# A minibinder against an AIG2 family protein

A tryptophan on a β-strand is the most distinctive residue of this site on the AIG2 family protein of *Oceanococcus atlanticus*. All structures and binding outcomes described here came from prediction, and none was measured.

Target sequence: MWHIEVTSAFLCPVSRLIYFAYGSNMAAARLGARIRDIRNLGLAHLPGHRLTFEQRSELDGSGKCDASPTGQAQDQVIGVLWDIPAEEIHVLDGFEGPGYRRASVWLQRERDCVCGEIYLARERHADVLPWHWYKHHVLFGARENRLPDSYIAHIAQATHNVDPDAARSAREMAIYA

Starting binder, 72 residues: MRRLRVSSRRNRRLARQFARWFLRNGYPGVYFFDDPEDDDTFELYFFADDYNDEIERLLRDLFGGDPSAVRR

Modelled complex:
């Protein structure tokens, strides 16, 4: 049984789960604005996948991160493992919206594997681009968590669009000030 | 990518063991998606396009005592 319900809540503290963030939620300020009581457990790798911006936002048509399956052993997505209160996953479901589907997946660390929750695009669109500020969120989180320099450089080199909505761009960029 | 639809909660622990073994042996990993309409059912996806005797044997060990397990 993937989730074993304990006999009674009166015997156990609030349960927690592991959430694997590989996009803008790698940035602690951004994730902490959405859910409470987050704990950083370090990095993990999802093999057989490549980071893309192929999840098309229903709000503005821009690209959001996906861990797109390739099946190639040399491909991997790197992200942050967050330990969160189990009930906060439903708050995240709301923020991610219907364009994502939540799955459980085994993730690699240097010495072990861990099971965590991941959000994957329901549909992938190879022709969409992220806004510059969205790519900035991903880069900020990647640098803050010290993902490998070559991985960060690859993200930085991805093509983006400059968001014509200057007010939105200013709001998004201000969270790190 | 191969899909295995599992209709028993007792097989979740075994599927997790398969996923860990699969990953440790150099395969690209595996997903679990719950069925939103049936709490006892989940979908297991994994990358194994080519037949492999070890994978077949492990799947048989995990799900071979349950003839309702379906490979797709």
């Amino acid at each position: 049984m993937w989730h074993i319900e304990v006999t009674s809540a009166f015997l156990c503290p609030v349960s927690r789960l592991i959430y694997f963030a590989y996009g803008s939620n790698m940035a602690a300020a951004r994730l902490g604005a959405r859910i409470r009581d987050i704990r950083n457990l370090g990095l993990a790798h999802l093999p057989g996948h490549r980071l893309t911006f192929e999840q098309r936002s229903e709000l503005d048509g821009s690209g959001k991160c996906d861990a797109s399956p390739t099946g190639q052993a040399q491909d991997q997505v790197i992200g942050v493992l967050w330990d969160i209160p189990a009930e906060e996953i439903h708050v995240l479901d709301g923020f991610e919206g219907p364009g994502y589907r939540r799955a459980s997946v085994w993730l690699q660390r240097e010495r072990d594997c861990v099971c965590g929750e991941i959000y994957l695009a329901r549909e992938r669109h190879a022709d969409v681009l992220p806004w510059h500020w969205y790519k900035h969120h991903v880069l900020f989180g990647a640098r803050e968590n010290r993902l490998p320099d070559s991985y960060i450089a690859h993200i930085a080199q991805a093509t983006h669009n400059v968001d014509p909505d200057a007010a939105r761009s200013a709001r998004e960029m201000a969270i790190y000030a | 990518m191969r899909r295995l639809r599992v209709s028993s909660r007792r097989n979740r622990r075994l599927a997790r063991q398969f996923a860990r073994w699969f990953l440790r042996n150099g395969y690209p990993g595996v997903y679990f998606f719950d069925d939103p309409e049936d709490d006892d059912t989940f979908e297991l996806y994994f990358f194994a396009d080519d037949y492999n005797d070890e994978i077949e044997r492990l799947l048989r060990d995990l799900f071979g005592g349950d003839p309702s397990a379906v490979r797709r």

Initially, the binder's first helix lay across that tryptophan, target Trp106, while its second strand paired with the target backbone at Ser104. Each mutant was compared with its parent sequence, the best design up to that point.

## The helix and strand around target Trp106

The first mutant combined Leu23→Phe, Phe33→Val and Phe47→Pro, and was predicted to stick to the target more tightly. On the helix, Phe23 kept leucine's contacts with target Pro47, Trp106, Gln108 and Cys113 and also reached Leu107, suggesting that the ring filled this patch better. Val33 on the strand gave up target Arg102, and the binder's new loop proline gave up target His49 and Pro69. All three mutations were carried forward, their individual contributions unresolved.

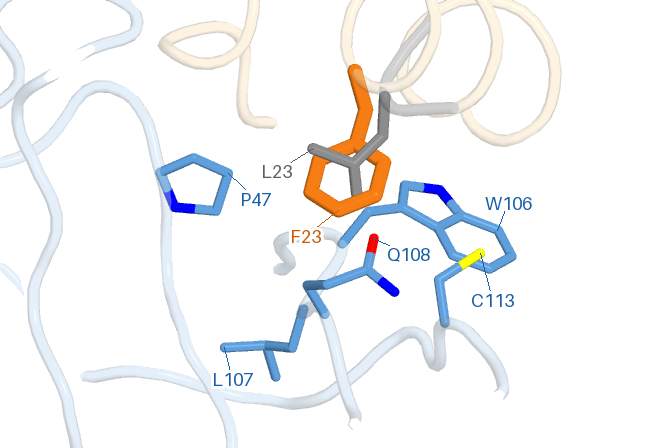
Leu23→Phe beside target Pro47, Trp106, Leu107, Gln108 and Cys113, with the old side chain gray, the new one orange and target residues blue. Only one of the repeated predictions is pictured each time, with dashes for its possible hydrogen bonds; the text goes by what most predictions agree on, which may be fewer bonds.

Modeling suggested that, upon Arg9→Lys and Phe23→Tyr, the binder lost much of its affinity. It could no longer be placed reliably on the target. Since Arg9 had made no lasting contact, the likelier cause was a hydroxyl introduced into the largely nonpolar patch around Phe23.

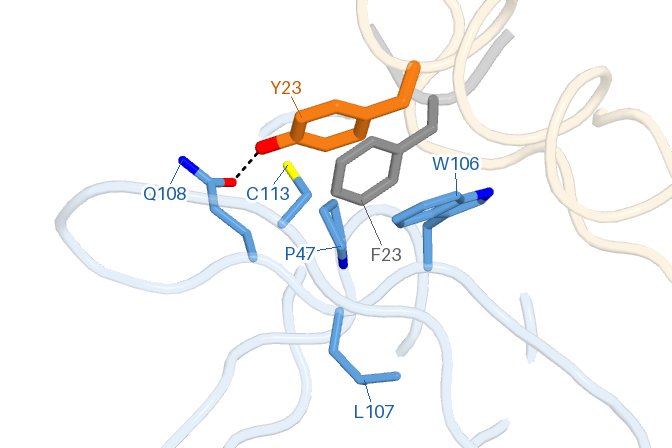
Phe23→Tyr with target Pro47, Trp106, Leu107, Gln108 and Cys113.

Predicted binding by the Arg20→Ala, Phe23→Glu and Pro47→Gly mutant trailed far behind the parent's, with no dependable binding mode. Shortening Arg20, which had rested on target Trp106, putting a charge in place of Phe23, or loosening the loop beside target Gly71 could each have contributed.

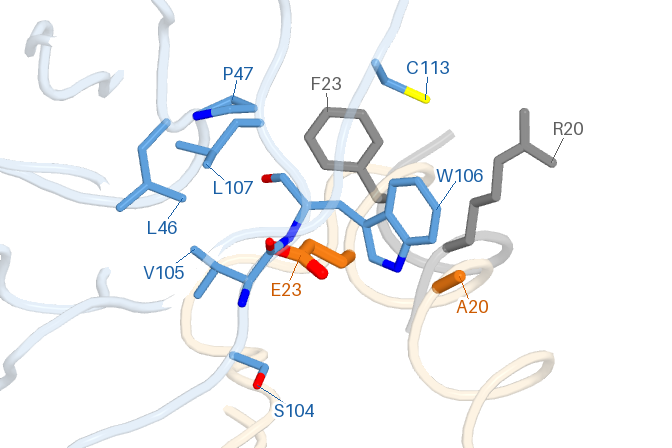
Phe23→Glu and Arg20→Ala laid onto the earlier design's pose, near target Pro47, Trp106, Leu107 and Cys113.

With Arg16→Leu and Phe32→Tyr, the modeled interaction lost a great deal of strength, and the binder's position became uncertain. Helix residue Arg16 had touched target Trp106 and Cys115, and strand residue Phe32 had touched Ser104 and Cys115. Either mutation might have disturbed this shared corner.

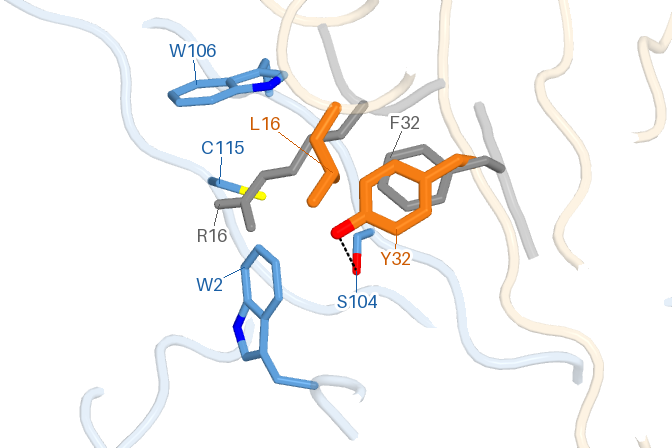
Phe32→Tyr and Arg16→Leu near target Ser104, Trp106 and Cys115.

In the computational screen, Arg16→Lys with Phe32→Met left binding about unchanged. Lysine reproduced arginine's contacts, including a backbone hydrogen bond to target Trp106. Methionine lost the packing against target Ser104 and Cys115 but preserved the backbone pairing, so the ring appeared dispensable. The parent sequence was retained.

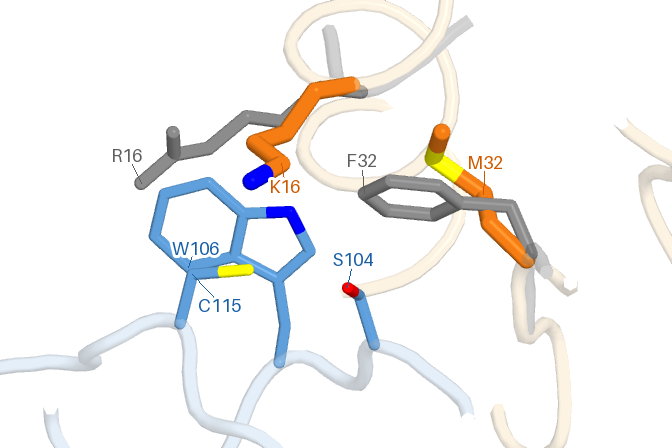
Arg16→Lys and Phe32→Met with target Ser104, Trp106 and Cys115.

Put simply, Arg16→Lys with Arg20→Lys made the modeled binder hold the target more tightly, and both were kept. Each lysine still lay against target Trp106, as suits a long aliphatic stem beside an indole ring. The contacts, essentially those of the arginines, did not explain the gain.

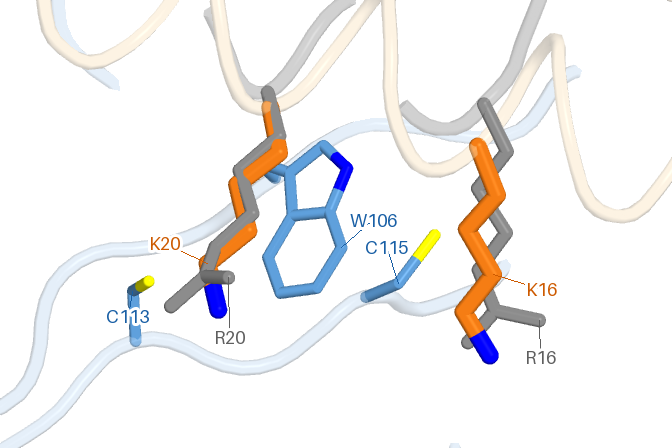
Arg16→Lys and Arg20→Lys with target Trp106, Cys113 and Cys115.

## The loop and strand near target His49

Modeling suggested that the binder retained its affinity upon Arg24→Met and Tyr31→Phe, and neither was adopted. Either side chain at position 24 only grazed target Cys113. In this parent, Tyr31 lay against target Ala103 and Leu120 without a hydrogen bond, and phenylalanine kept those contacts while adding Pro69.

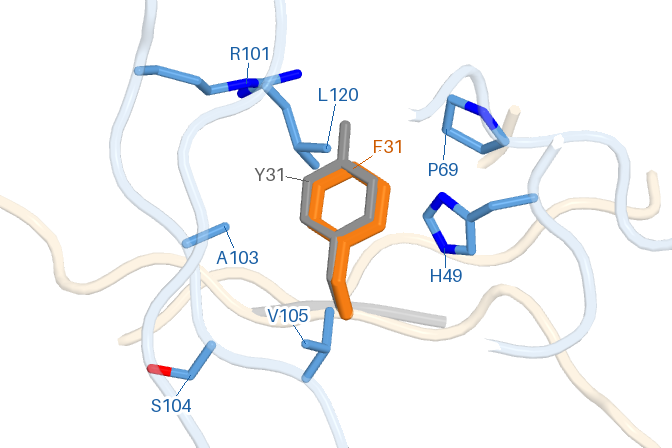
Tyr31→Phe among target His49, Pro69, Ala103 and Leu120.

Computed binding by the Lys16→Ile, Gln17→Lys and Gly29→Pro mutant surpassed the parent's, making it the new parent sequence. Where glycine had only brushed the target, Pro29 nestled against its Leu46, Pro47 and His49, plausibly stiffening the binder's loop as well. Binder Tyr31 regained a hydrogen bond to target His49 present in the starting design, and binder Lys20 and Arg24 settled against target Cys113. Ile16 kept the backbone hydrogen bond but lost target Cys115, while position 17 stayed out of contact.

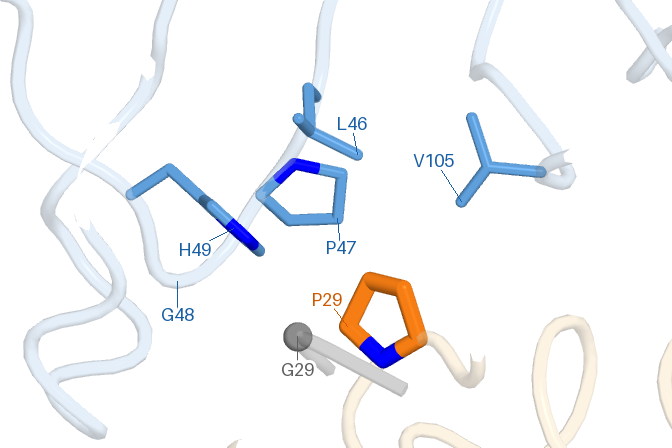
Gly29→Pro beside target Leu46, Pro47, Gly48 and His49.

## The helix face and the binder's body

The interaction made by the Ile16→Lys and Trp21→Phe mutant was predicted to gain strength, and both mutations were kept. The restored lysine again reached target Cys115, and binder Tyr45 met target Arg101. Neither aromatic residue at position 21 touched the target steadily, so any effect there was presumably indirect.

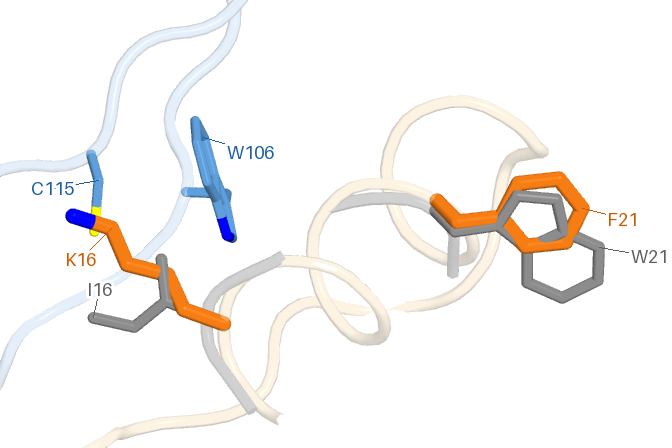
Ile16→Lys and Trp21→Phe, with target Trp106 and Cys115.

Leu44→Val with Asp66→Phe was predicted to strengthen binding, and this pair too was carried forward. The positions, in the third strand and a loop, made no stable target contact before or after, and binder Lys16 even lost its packing against target Trp106. The contacts offered no explanation.

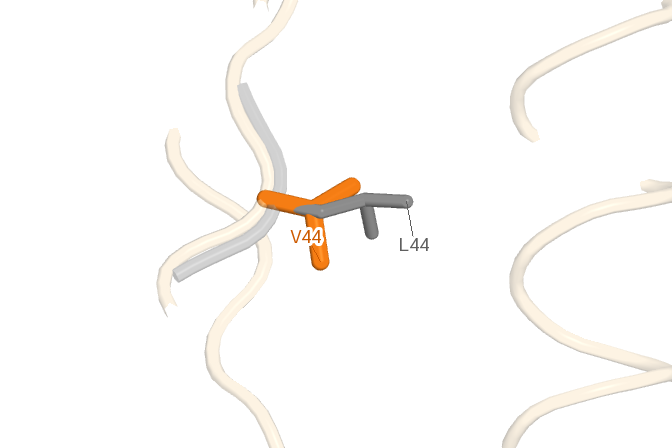
Leu44→Val, with no target residue close enough to be drawn.

## Both flanks of the strand pairing

Ser8→Thr with Tyr31→Phe made the binder stick far less tightly in the prediction, which yielded no trustworthy complex. Ser8 lay outside the interface. Tyr31, however, now hydrogen-bonded to target His49 while touching Val105 and Leu120. Phenylalanine cannot make that bond, which may explain why a previously tolerated mutation now accompanied a loss.

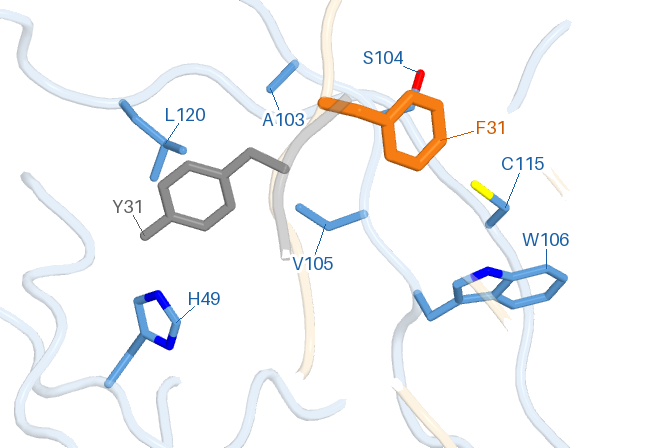
Tyr31→Phe laid onto the earlier design's pose, near target His49, Val105 and Leu120.

Upon Arg24→Met and Glu43→Ile, the modeled binder roughly retained its affinity, and the parent stood. Methionine leaned on target Cys113 as arginine had, suggesting that this contact needed no charge. Strand position 43 remained clear of the target.

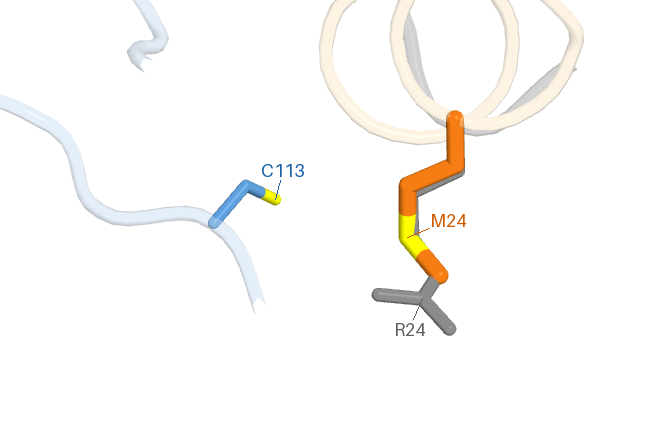
Arg24→Met beside target Cys113.

Predicted binding by the Pro29→Gly and Thr41→Ala mutant fell far below the parent's. Glycine formed a backbone hydrogen bond with target Pro47 but surrendered proline's packing against Leu46, Pro47 and His49. Binder Tyr31 lost its hydrogen bond, and Lys20 and Arg24 left target Cys113. A salt bridge from binder Arg12 to target Glu117 evidently did not compensate. Position 41 made no steady contact.

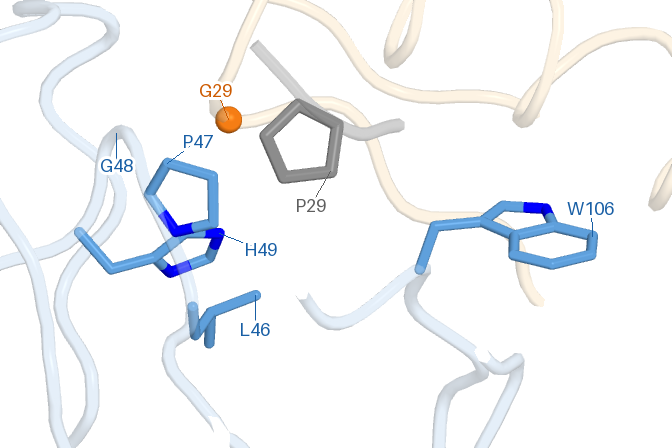
Pro29→Gly with target Leu46, Pro47, Gly48 and His49.

With Val30→Pro and Tyr31→Phe, the computed interaction weakened greatly and had no reliable geometry. Val30 had only skimmed target Ser104 and Val105, but proline could have distorted the approach to the strand, compounding the missing bond to target His49.

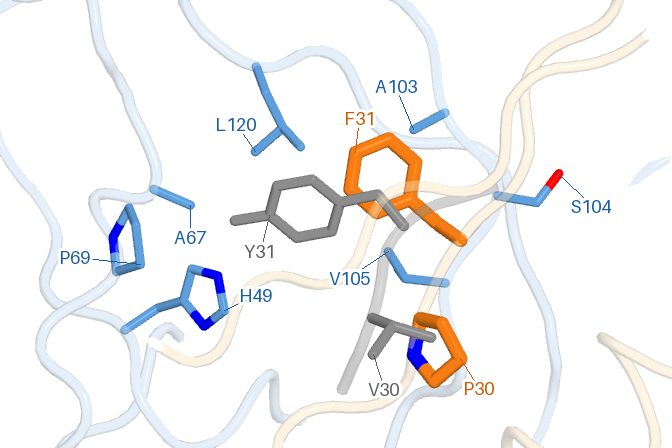
Tyr31→Phe and Val30→Pro laid onto the earlier design's pose, near target His49, Ser104, Val105 and Leu120.

In the screen, Pro29→Gly, Asp34→Pro and Ile55→Leu were predicted to weaken binding sharply. Glycine again traded proline's packing for a backbone bond to target Pro47, and the binder again lost its hydrogen bond to His49 and its contacts with Cys113. Positions 34 and 55 were away from the interface, although a proline might also have disrupted the strand.

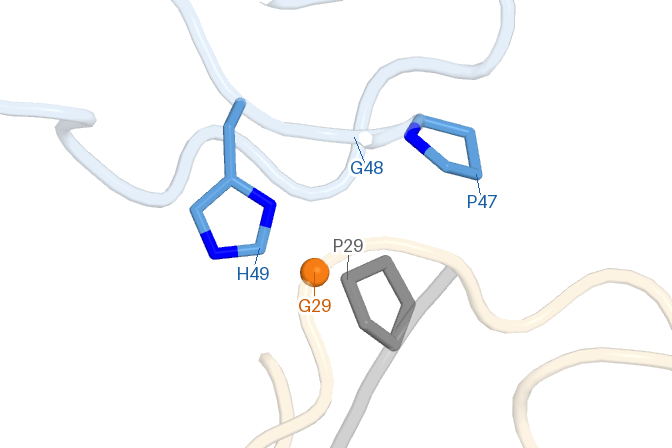
Pro29→Gly near target Pro47, Gly48 and His49, with the old binder laid onto the new pose.

Pro29→Gly, Asp40→Asn and Leu58→Arg left the modeled binder sticking much less tightly. The binder shifted and left target Cys113, with Gly29 only skimming target His49. Positions 40 and 58 had no steady target contact. Large losses alongside different partner mutations pointed to removal of the proline as the common cause.

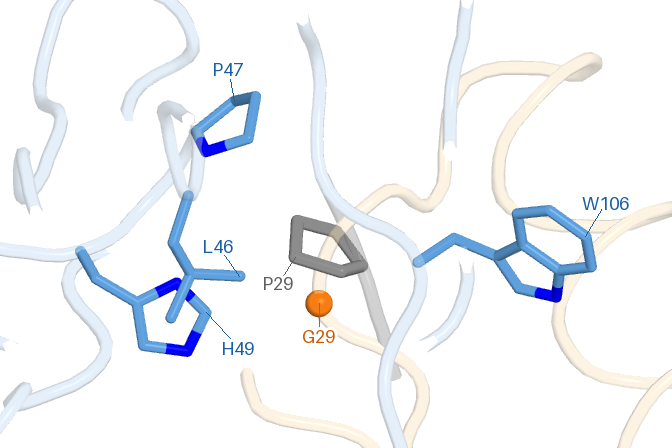
Pro29→Gly near target Leu46, Pro47, His49 and Trp106.

Modeling suggested that, upon Arg2→Val and Tyr31→Phe, the binder lost much of its affinity, and its placement was again unresolved. Arg2 had not engaged the target, so suspicion fell once more on the missing tyrosine hydroxyl.

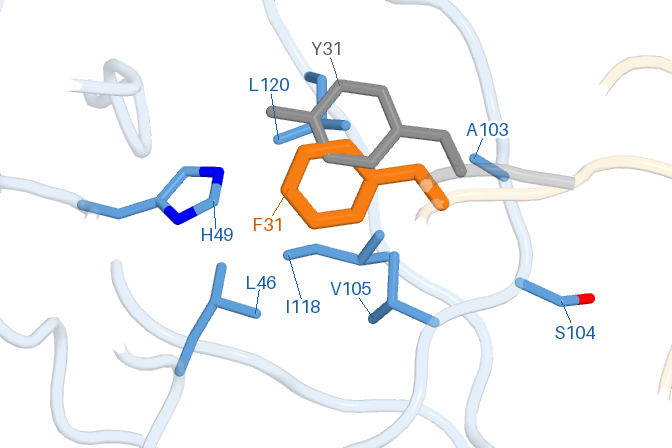
Tyr31→Phe laid onto the earlier design's pose, near target His49, Val105 and Leu120.

## The interface as a whole

The best design was the parent sequence established by Leu44→Val and Asp66→Phe. Its interface was modeled with confidence, and its predicted binding far exceeded that of the starting binder.

Final binder: MRRLRVSSRRNRRLAKKFAKFFFRNGYPPVYFVDDPEDDDTFEVYFPADDYNDEIERLLRDLFGGFPSAVRR

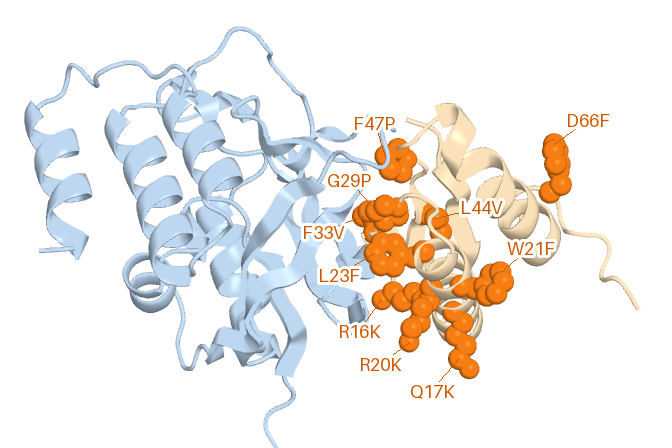
The final complex, with the target pale blue, the binder pale orange and side chains differing from the start as orange spheres.

The predictions favored a helix bringing Phe23 into the patch formed by target Pro47, Trp106, Leu107, Gln108 and Cys113, with lysines at binder positions 16 and 20 beside target Cys115 and Trp106, respectively. They favored a rigid, nonpolar Pro29 against target Leu46, Pro47 and His49, together with Tyr31 hydrogen-bonded to that histidine. Binder position 32 supplied backbone pairing with target Ser104 and accepted phenylalanine or methionine, while position 24 accepted arginine or methionine.

The models argued against tyrosine or glutamate at binder position 23, glycine at 29, and phenylalanine at 31 where the tyrosine bonded to target His49. The combinations of Leu16 with Tyr32 and Pro30 with Phe31 were also disfavored. Because every mutant carried several mutations, these preferences remained inferences, best supported at positions 29 and 31.